User: The target is the DUF1553 domain-containing protein from Cystobacter fuscus.

Target sequence: MVVYEPLKTTGATTPNVIDRMALAACARRVSLDVTTPGEALLFKRLELDAQGRLAHREGAPVRDAITSLYQRALLRNPTPTEVDTLSQLSTRMESMGSQTPGRDWMTLACFTVLSSAESVFF

Starting minibinder: QRARIIRLIMAFANDDDDDDEDDYEDAIDEKEILEKLKKYYRIVSSIIREVSRELREKKKKGDDDTDSAIDFLSILRRIARILRRTIAALLA

Computed backbone of the complex, before any changes:
């Protein structure tokens, strides 16, 4: 399914509620997957180094996580541009002063993809 | 699609057999969520500034390899817009 209809929506605030729920759910899912990797649902095989950075930035584990996000949320594979974008984001976030850049990326990537799914609605 | 996305959100938040969806909404700490939104907005905004500067420098040099940066900025700006919108809704 392709999303690109800019709608004159009726202006319901429901998308804002969904965005809040999505961020909270993503943060919780990241915490669960990082603390119990054998039972990880979404972020399998992502390792964090001593500084909280992804051990394999822009490698297969990161690409696989992005693919899983798109398949679950949007029922399609990501395009190469979408993979490149989220991969670049992971690299850029490491220099932004966060003490937890890997977890931040996982949470933000999850949030971005889930929040994008609302555009399929109209 | 909306019902599916809501069910997916609940599955992400739930580690197992939690059948009470109302408890999820009660467990959301809006203050903690607001702080995360502000943090990510600052990070994304900083990346936008960084990439925008790099793009301007490429254009000054006549470097025609700019499409990747333009695509990245477009997505970053969309993310920032969603983050800002969500922050505003929580403060309302």

Model: Every structure and binding outcome here comes from prediction, not measurement.

User: What happens to binding if we go with Leu8→Glu and Leu90→Pro in the binder?

Model: It's predicted to stay roughly unchanged. Leu8, in the first helix, rests against target Arg72, Ala73 and Leu114, whereas glutamate only grazes Arg72. Proline gives up Leu90's contact with target Arg20. Both leucines seem dispensable here, but the starting design remains our template, the one to beat.

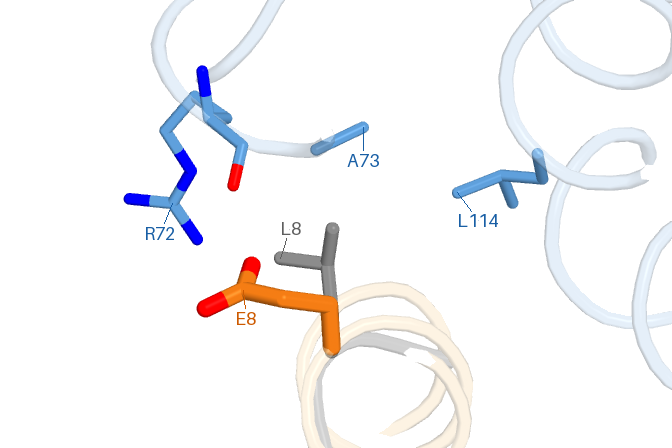
Leu8→Glu near target Arg72, Ala73 and Leu114, with the old side chain gray, the new one orange and target residues blue. Throughout, dashed lines are the polar contacts of just the one model drawn; only those that persist from model to model count as bonds in the text.

User: Would Phe12→Met with Leu76→Pro hurt how this binder sticks?

Model: No, likely no real effect. Phe12 fills a largely hydrophobic pocket including target Leu42, Cys110 and Leu114. Methionine, also greasy, keeps those contacts and the backbone hydrogen bond to target Arg29. Leu76 only brushes target Leu89, so proline has little contact to lose.

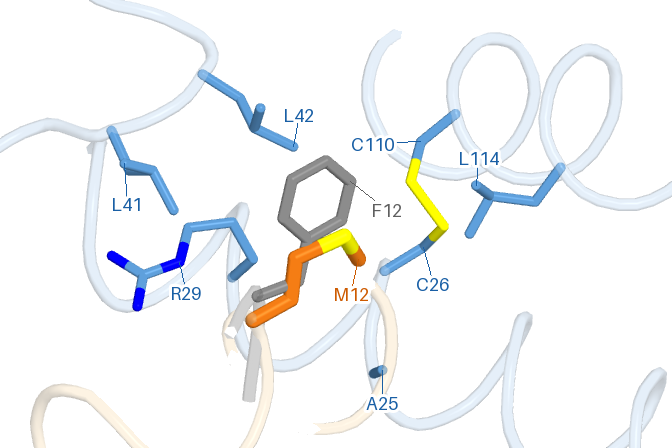
Phe12→Met among target Arg29, Leu42, Cys110 and Leu114.

User: If the Glu50→Lys, Arg85→Glu mutant were built, would it beat the template?

Model: Probably not; they'd be even. The charge reversals remove Glu50's salt bridge with target Arg92 and Arg85's with target Asp19. Such pairings may be worth little when water competes for the charges.

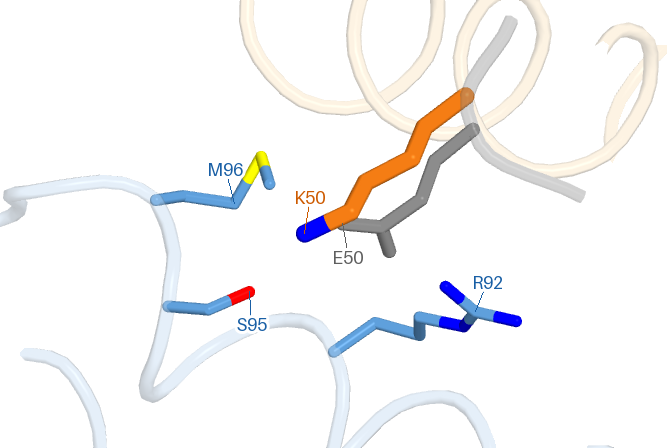
Glu50→Lys near target Arg92, Ser95 and Met96.

User: Would you expect Phe12→Ile to loosen the binder's hold?

Model: No, the predicted hold is about the same. Isoleucine no longer reaches target Leu41, Arg72 or Cys110, but still meets Leu42 and Leu114. The pocket apparently doesn't require an aromatic ring.

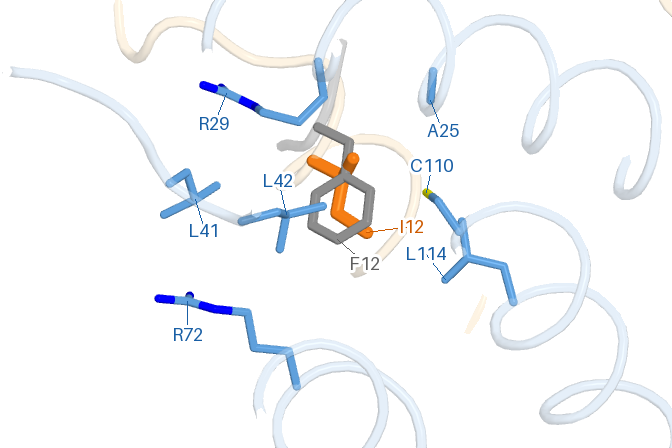
Phe12→Ile with target Leu41, Leu42, Arg72, Cys110 and Leu114.

User: Is Gln1→Phe with Tyr40→Asn deleterious?

Model: Yes, severely, in the prediction. The mutant can't be placed reliably on the target, so its contacts are unknown. Gln1 only skims target Val120, while Tyr40, in the third helix, lies against target Leu23, Thr107 and Leu108 and hydrogen-bonds to Asp104. Losing that ring is the likelier cause, though the swaps aren't separated.

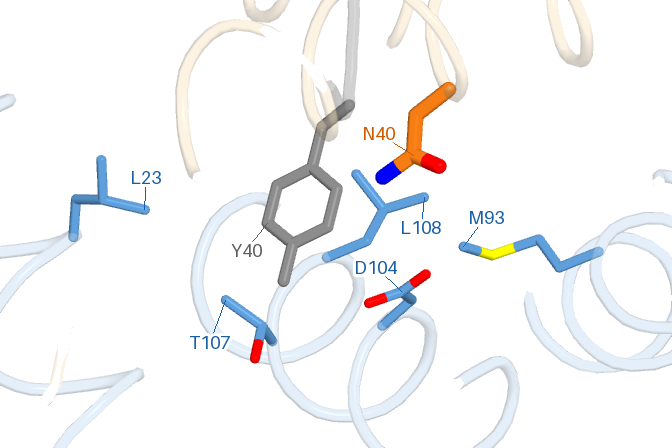
Tyr40→Asn with target Leu23, Asp104, Thr107 and Leu108.

User: What happens with Asp15→Asn?

Model: Nothing much, by prediction. Asp15, in the loop after the first helix, forms a salt bridge with target Arg28 and touches Leu32. Uncharged asparagine loses the bridge and only grazes target Arg29 and Leu32, so the charge seems unnecessary.

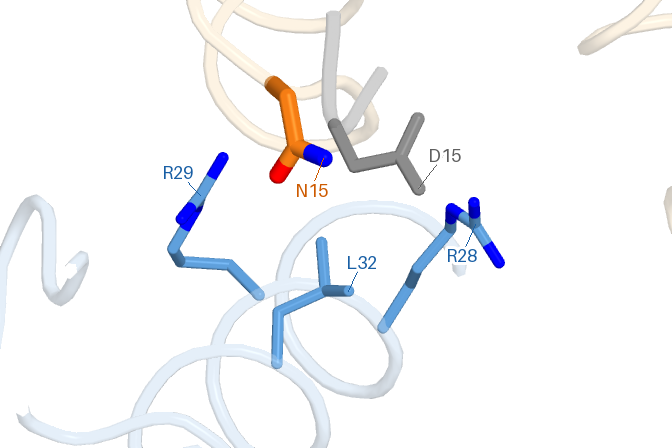
Asp15→Asn near target Arg28, Arg29 and Leu32.

User: Would Ile33→Phe with Ala89→Gln hurt?

Model: Yes, it's predicted to hurt. Both larger residues keep the old partners: target Leu23 and Ala24 for position 33, target Asn16 for 89. Elsewhere, binder Tyr24 loses a hydrogen bond to target Met21, and binder Asp15 loses its bridge and nears the like-charged target Glu39. Extra bulk may disturb the fit, but neither swap can be singled out.

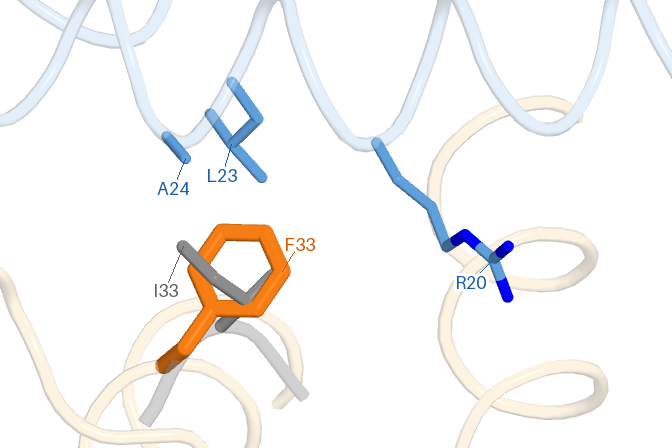
Ile33→Phe beside target Arg20, Leu23 and Ala24.

User: Would a mutant with Arg4→Lys and Phe12→Leu beat the template?

Model: Probably not; expect a tie. Lysine drops Arg4's hydrogen bonds to the backbone of target Arg72 and Ala73. Leucine covers less of the pocket than phenylalanine but retains target Leu42 and Leu114, which may be enough.

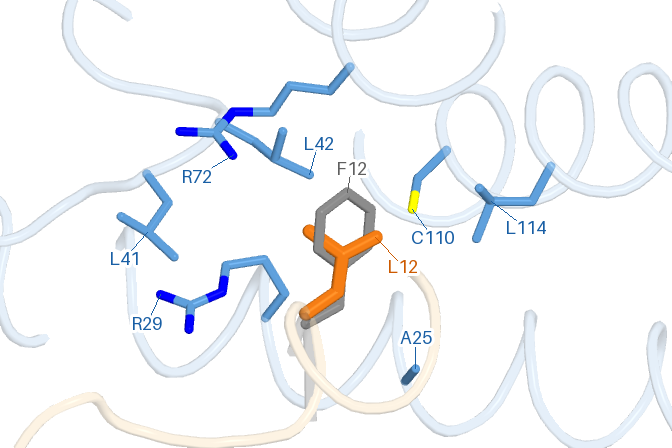
Phe12→Leu with target Arg29, Leu42 and Leu114.

User: Would you expect Arg78→Gln to loosen the hold?

Model: No, it should be about unchanged. Arg78, in the fourth helix, only brushes target Ser116 and Ser119, and glutamine finds no lasting partner. There seems to be little at stake.

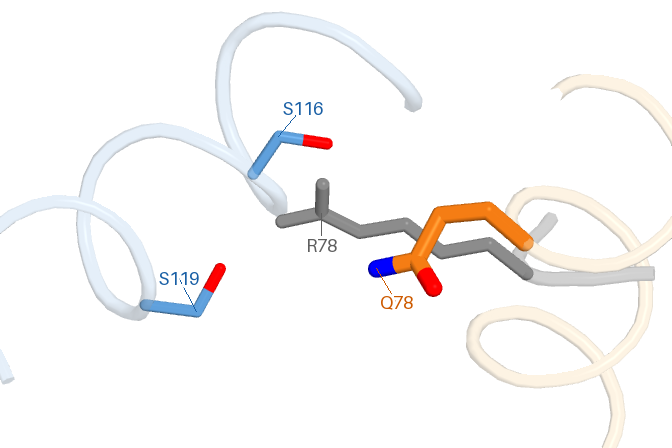
Arg78→Gln near target Ser116 and Ser119.

User: Is Asp15→Val deleterious?

Model: No; it's predicted to be advantageous, and this mutant becomes the template. Valine gives up the bridge to target Arg28 and makes no consistent contact itself. Elsewhere, binder Glu25 pairs with target Arg20, and binder Ile5 and Ile28 reach target Ala73 and Ala24. Asparagine also removed the charge, without benefit, so valine may act by reshaping the loop.

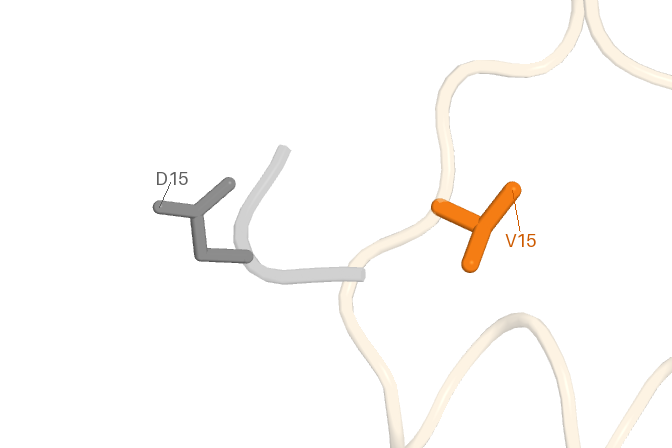
Asp15→Val, with the old binder overlaid on the new pose and no target residue near enough to draw.

User: What happens to binding with Ile9→Asp?

Model: Predicted binding gets weaker. Ile9 sits against target Met21 and Ala22. Aspartate loses both, and the binder settles into a different position. A small, charged side chain probably suits this nonpolar patch poorly.

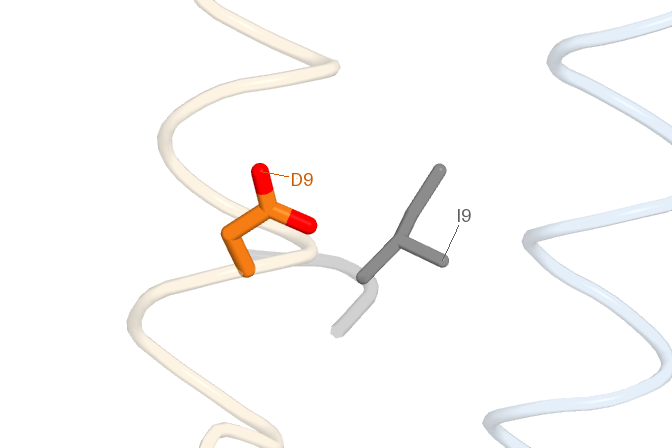
Ile9→Asp, with the old binder overlaid on the new pose and no target residue within drawing range.

User: Would Ile9→His with Asn14→Lys hurt?

Model: Yes, it's expected to. Histidine keeps target Met21 and Ala22 and adds Ile18 and Leu114, while lysine leans on target Leu32, which Asn14 only grazed. However, binder Arg2 loses a salt bridge to target Glu118, and binder Arg4 its hydrogen bonds. A polar ring may fit this patch badly, though lysine could share the blame.

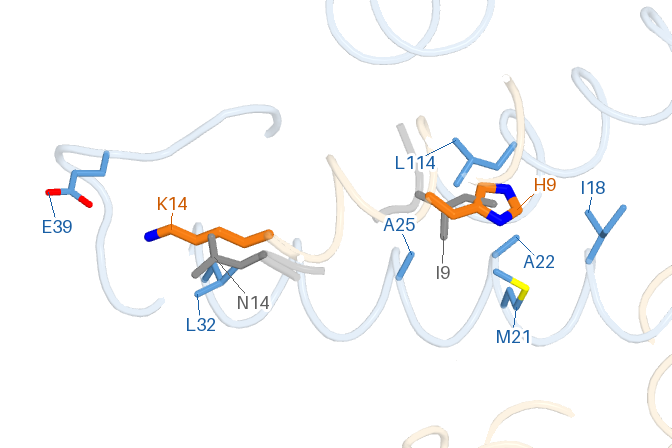
Ile9→His and Asn14→Lys with target Ile18, Met21, Ala22, Leu32 and Leu114.

User: Would Glu50→Ile beat the template?

Model: Probably not; they'd be level. Isoleucine trades the salt bridge with target Arg92 for a nonpolar contact with target Met96, apparently a fair exchange.

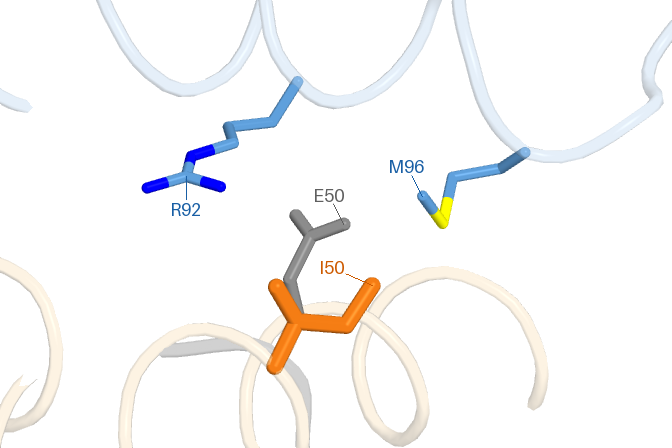
Glu50→Ile beside target Arg92 and Met96.

User: Would you expect Ile9→Trp with Asp71→Met to loosen the hold?

Model: Yes, the modelled hold loosens. Tryptophan keeps target Met21 but loses Ala22, and methionine drops Asp71's contact with target Thr81. Binder Arg2 and Arg4 again lose their polar links. Position 9 may need compactness as well as hydrophobicity, although the second swap clouds that inference.

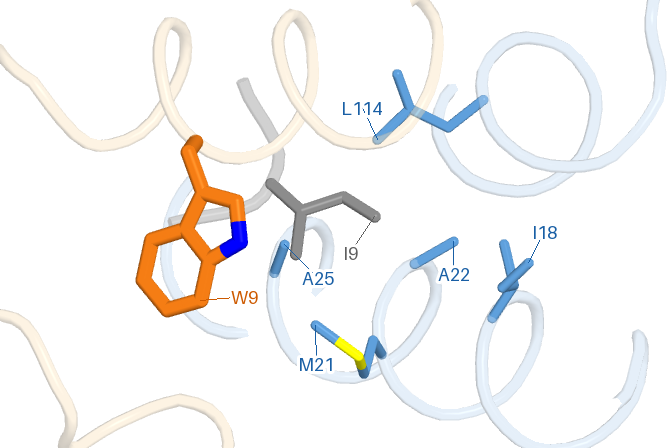
Ile9→Trp near target Ile18, Met21 and Ala22.

User: Is Glu50→Lys deleterious by itself?

Model: No, it's predicted to be neutral. The bridge to target Arg92 goes, and lysine lies against target Met96. This position seems indifferent to charge, perhaps because binder Glu54 can also pair with that arginine.

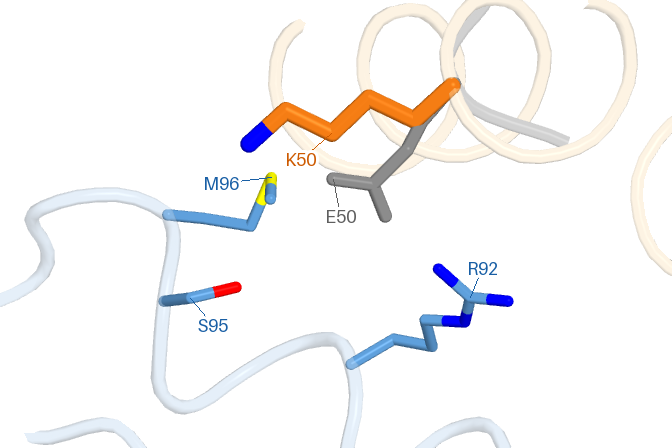
Glu50→Lys with target Arg92, Ser95 and Met96.

User: What happens if we go with Phe12→Trp and Tyr24→Phe?

Model: Predicted binding hardly moves. Tryptophan keeps target Leu42, Cys110 and Leu114 and reaches Leu69, so the pocket seems to accept a larger ring. Without Tyr24's hydroxyl, phenylalanine can't hydrogen-bond to the backbone of target Met21 and Ala25, but it nestles against both and Ala24.

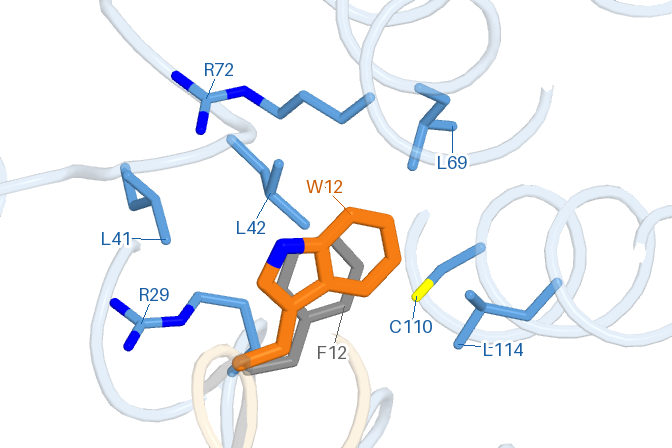
Phe12→Trp among target Leu42, Leu69, Cys110 and Leu114.

User: Would Ile5→Tyr with Phe72→Leu hurt?

Model: No, it should help, actually, and this mutant becomes the template. Ile5 touches target Ala73 and Ala117. Tyrosine leaves Ala73 but spreads across Ile18, Leu114, Ala117, Glu118, Phe121 and Phe122, and hydrogen-bonds to Leu114's backbone. Leucine keeps Phe72's contacts with target Thr85, Gln88 and Leu89 but loses Arg92.

Tyrosine filling an aromatic-lined site is the plausible source of the gain, though it isn't tried alone. Binder Arg2 and Arg4 lose their earlier polar links here too, so that loss alone is unlikely to explain the position 9 results.

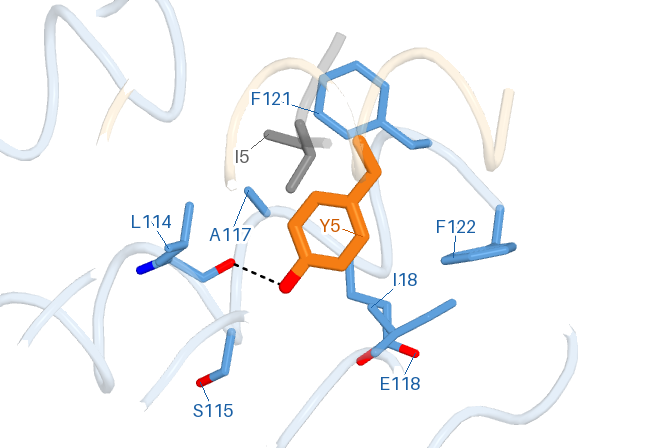
Ile5→Tyr among target Ile18, Leu114, Ala117, Phe121 and Phe122.

User: Would a mutant with Lys39→Gln and Leu72→Met beat the template?

Model: Probably not; it's predicted to fall far short. Glutamine reduces Lys39's salt bridge with target Asp104 to a hydrogen bond. Methionine keeps target Thr85 and Gln88 but loses Leu89, and nearby binder Ser68 loses its hydrogen bond to target Gln88. Either swap could matter, and these modest changes don't fully explain so large a drop.

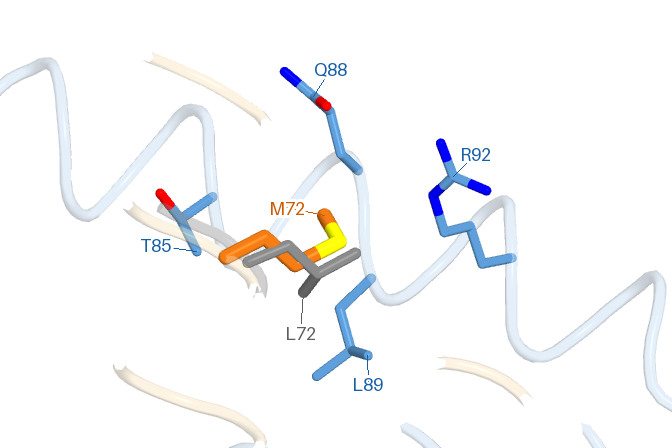
Leu72→Met with target Thr85, Gln88, Leu89 and Arg92.

User: Would you expect Asp71→Asn to loosen the hold?

Model: No, the predicted hold is much the same. Asp71 rests against target Thr81, while similarly sized asparagine just skims target Thr81 and Thr85. Neither the charge nor that contact looks important.

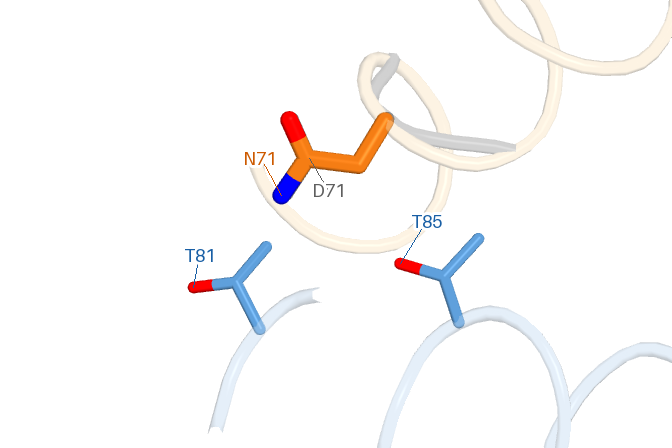
Asp71→Asn near target Thr81 and Thr85.

User: Which design comes out best, and what does this target want?

Model: The best carries Ile5→Tyr, Asp15→Val and Phe72→Leu. It's predicted to bind better than the starting design, with a confidently modelled interface.

Final sequence: QRARYIRLIMAFANVDDDDDEDDYEDAIDEKEILEKLKKYYRIVSSIIREVSRELREKKKKGDDDTDSAIDLLSILRRIARILRRTIAALLA

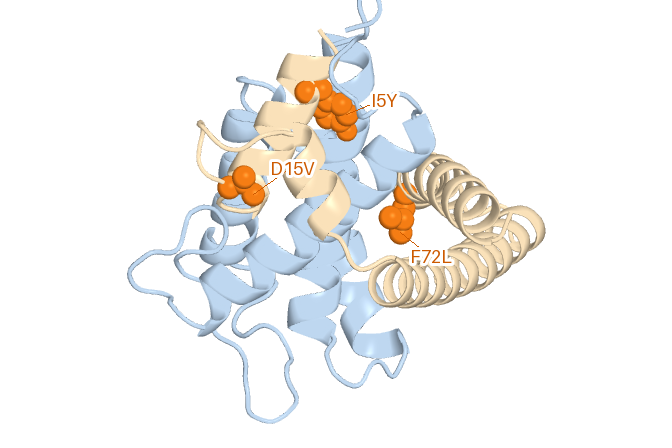
The final complex, with the target pale blue, the binder pale orange and side chains that differ from the start as orange spheres.

The predictions favor a well-fitted hydrophobic face on the binder's first helix: tyrosine at 5 by target Phe121 and Phe122, compact isoleucine at 9 against target Met21 and Ala22, and a sizeable hydrophobic residue, aromatic or not, at 12 by target Leu42 and Leu114. In the following loop, they favor valine at 15.

They also support keeping binder Tyr40 and Lys39 at target Asp104, Ile33 against target Leu23 and Ala24, and Leu72 against target Leu89, though that evidence comes from paired swaps. The binder's charges at 50, 71 and 85 appear optional.

Avoid aspartate at binder position 9, and probably bulky rings there too. The predictions also count against enlarging 33 and 89 together, and strongly against the pairs Gln1→Phe with Tyr40→Asn and Lys39→Gln with Leu72→Met.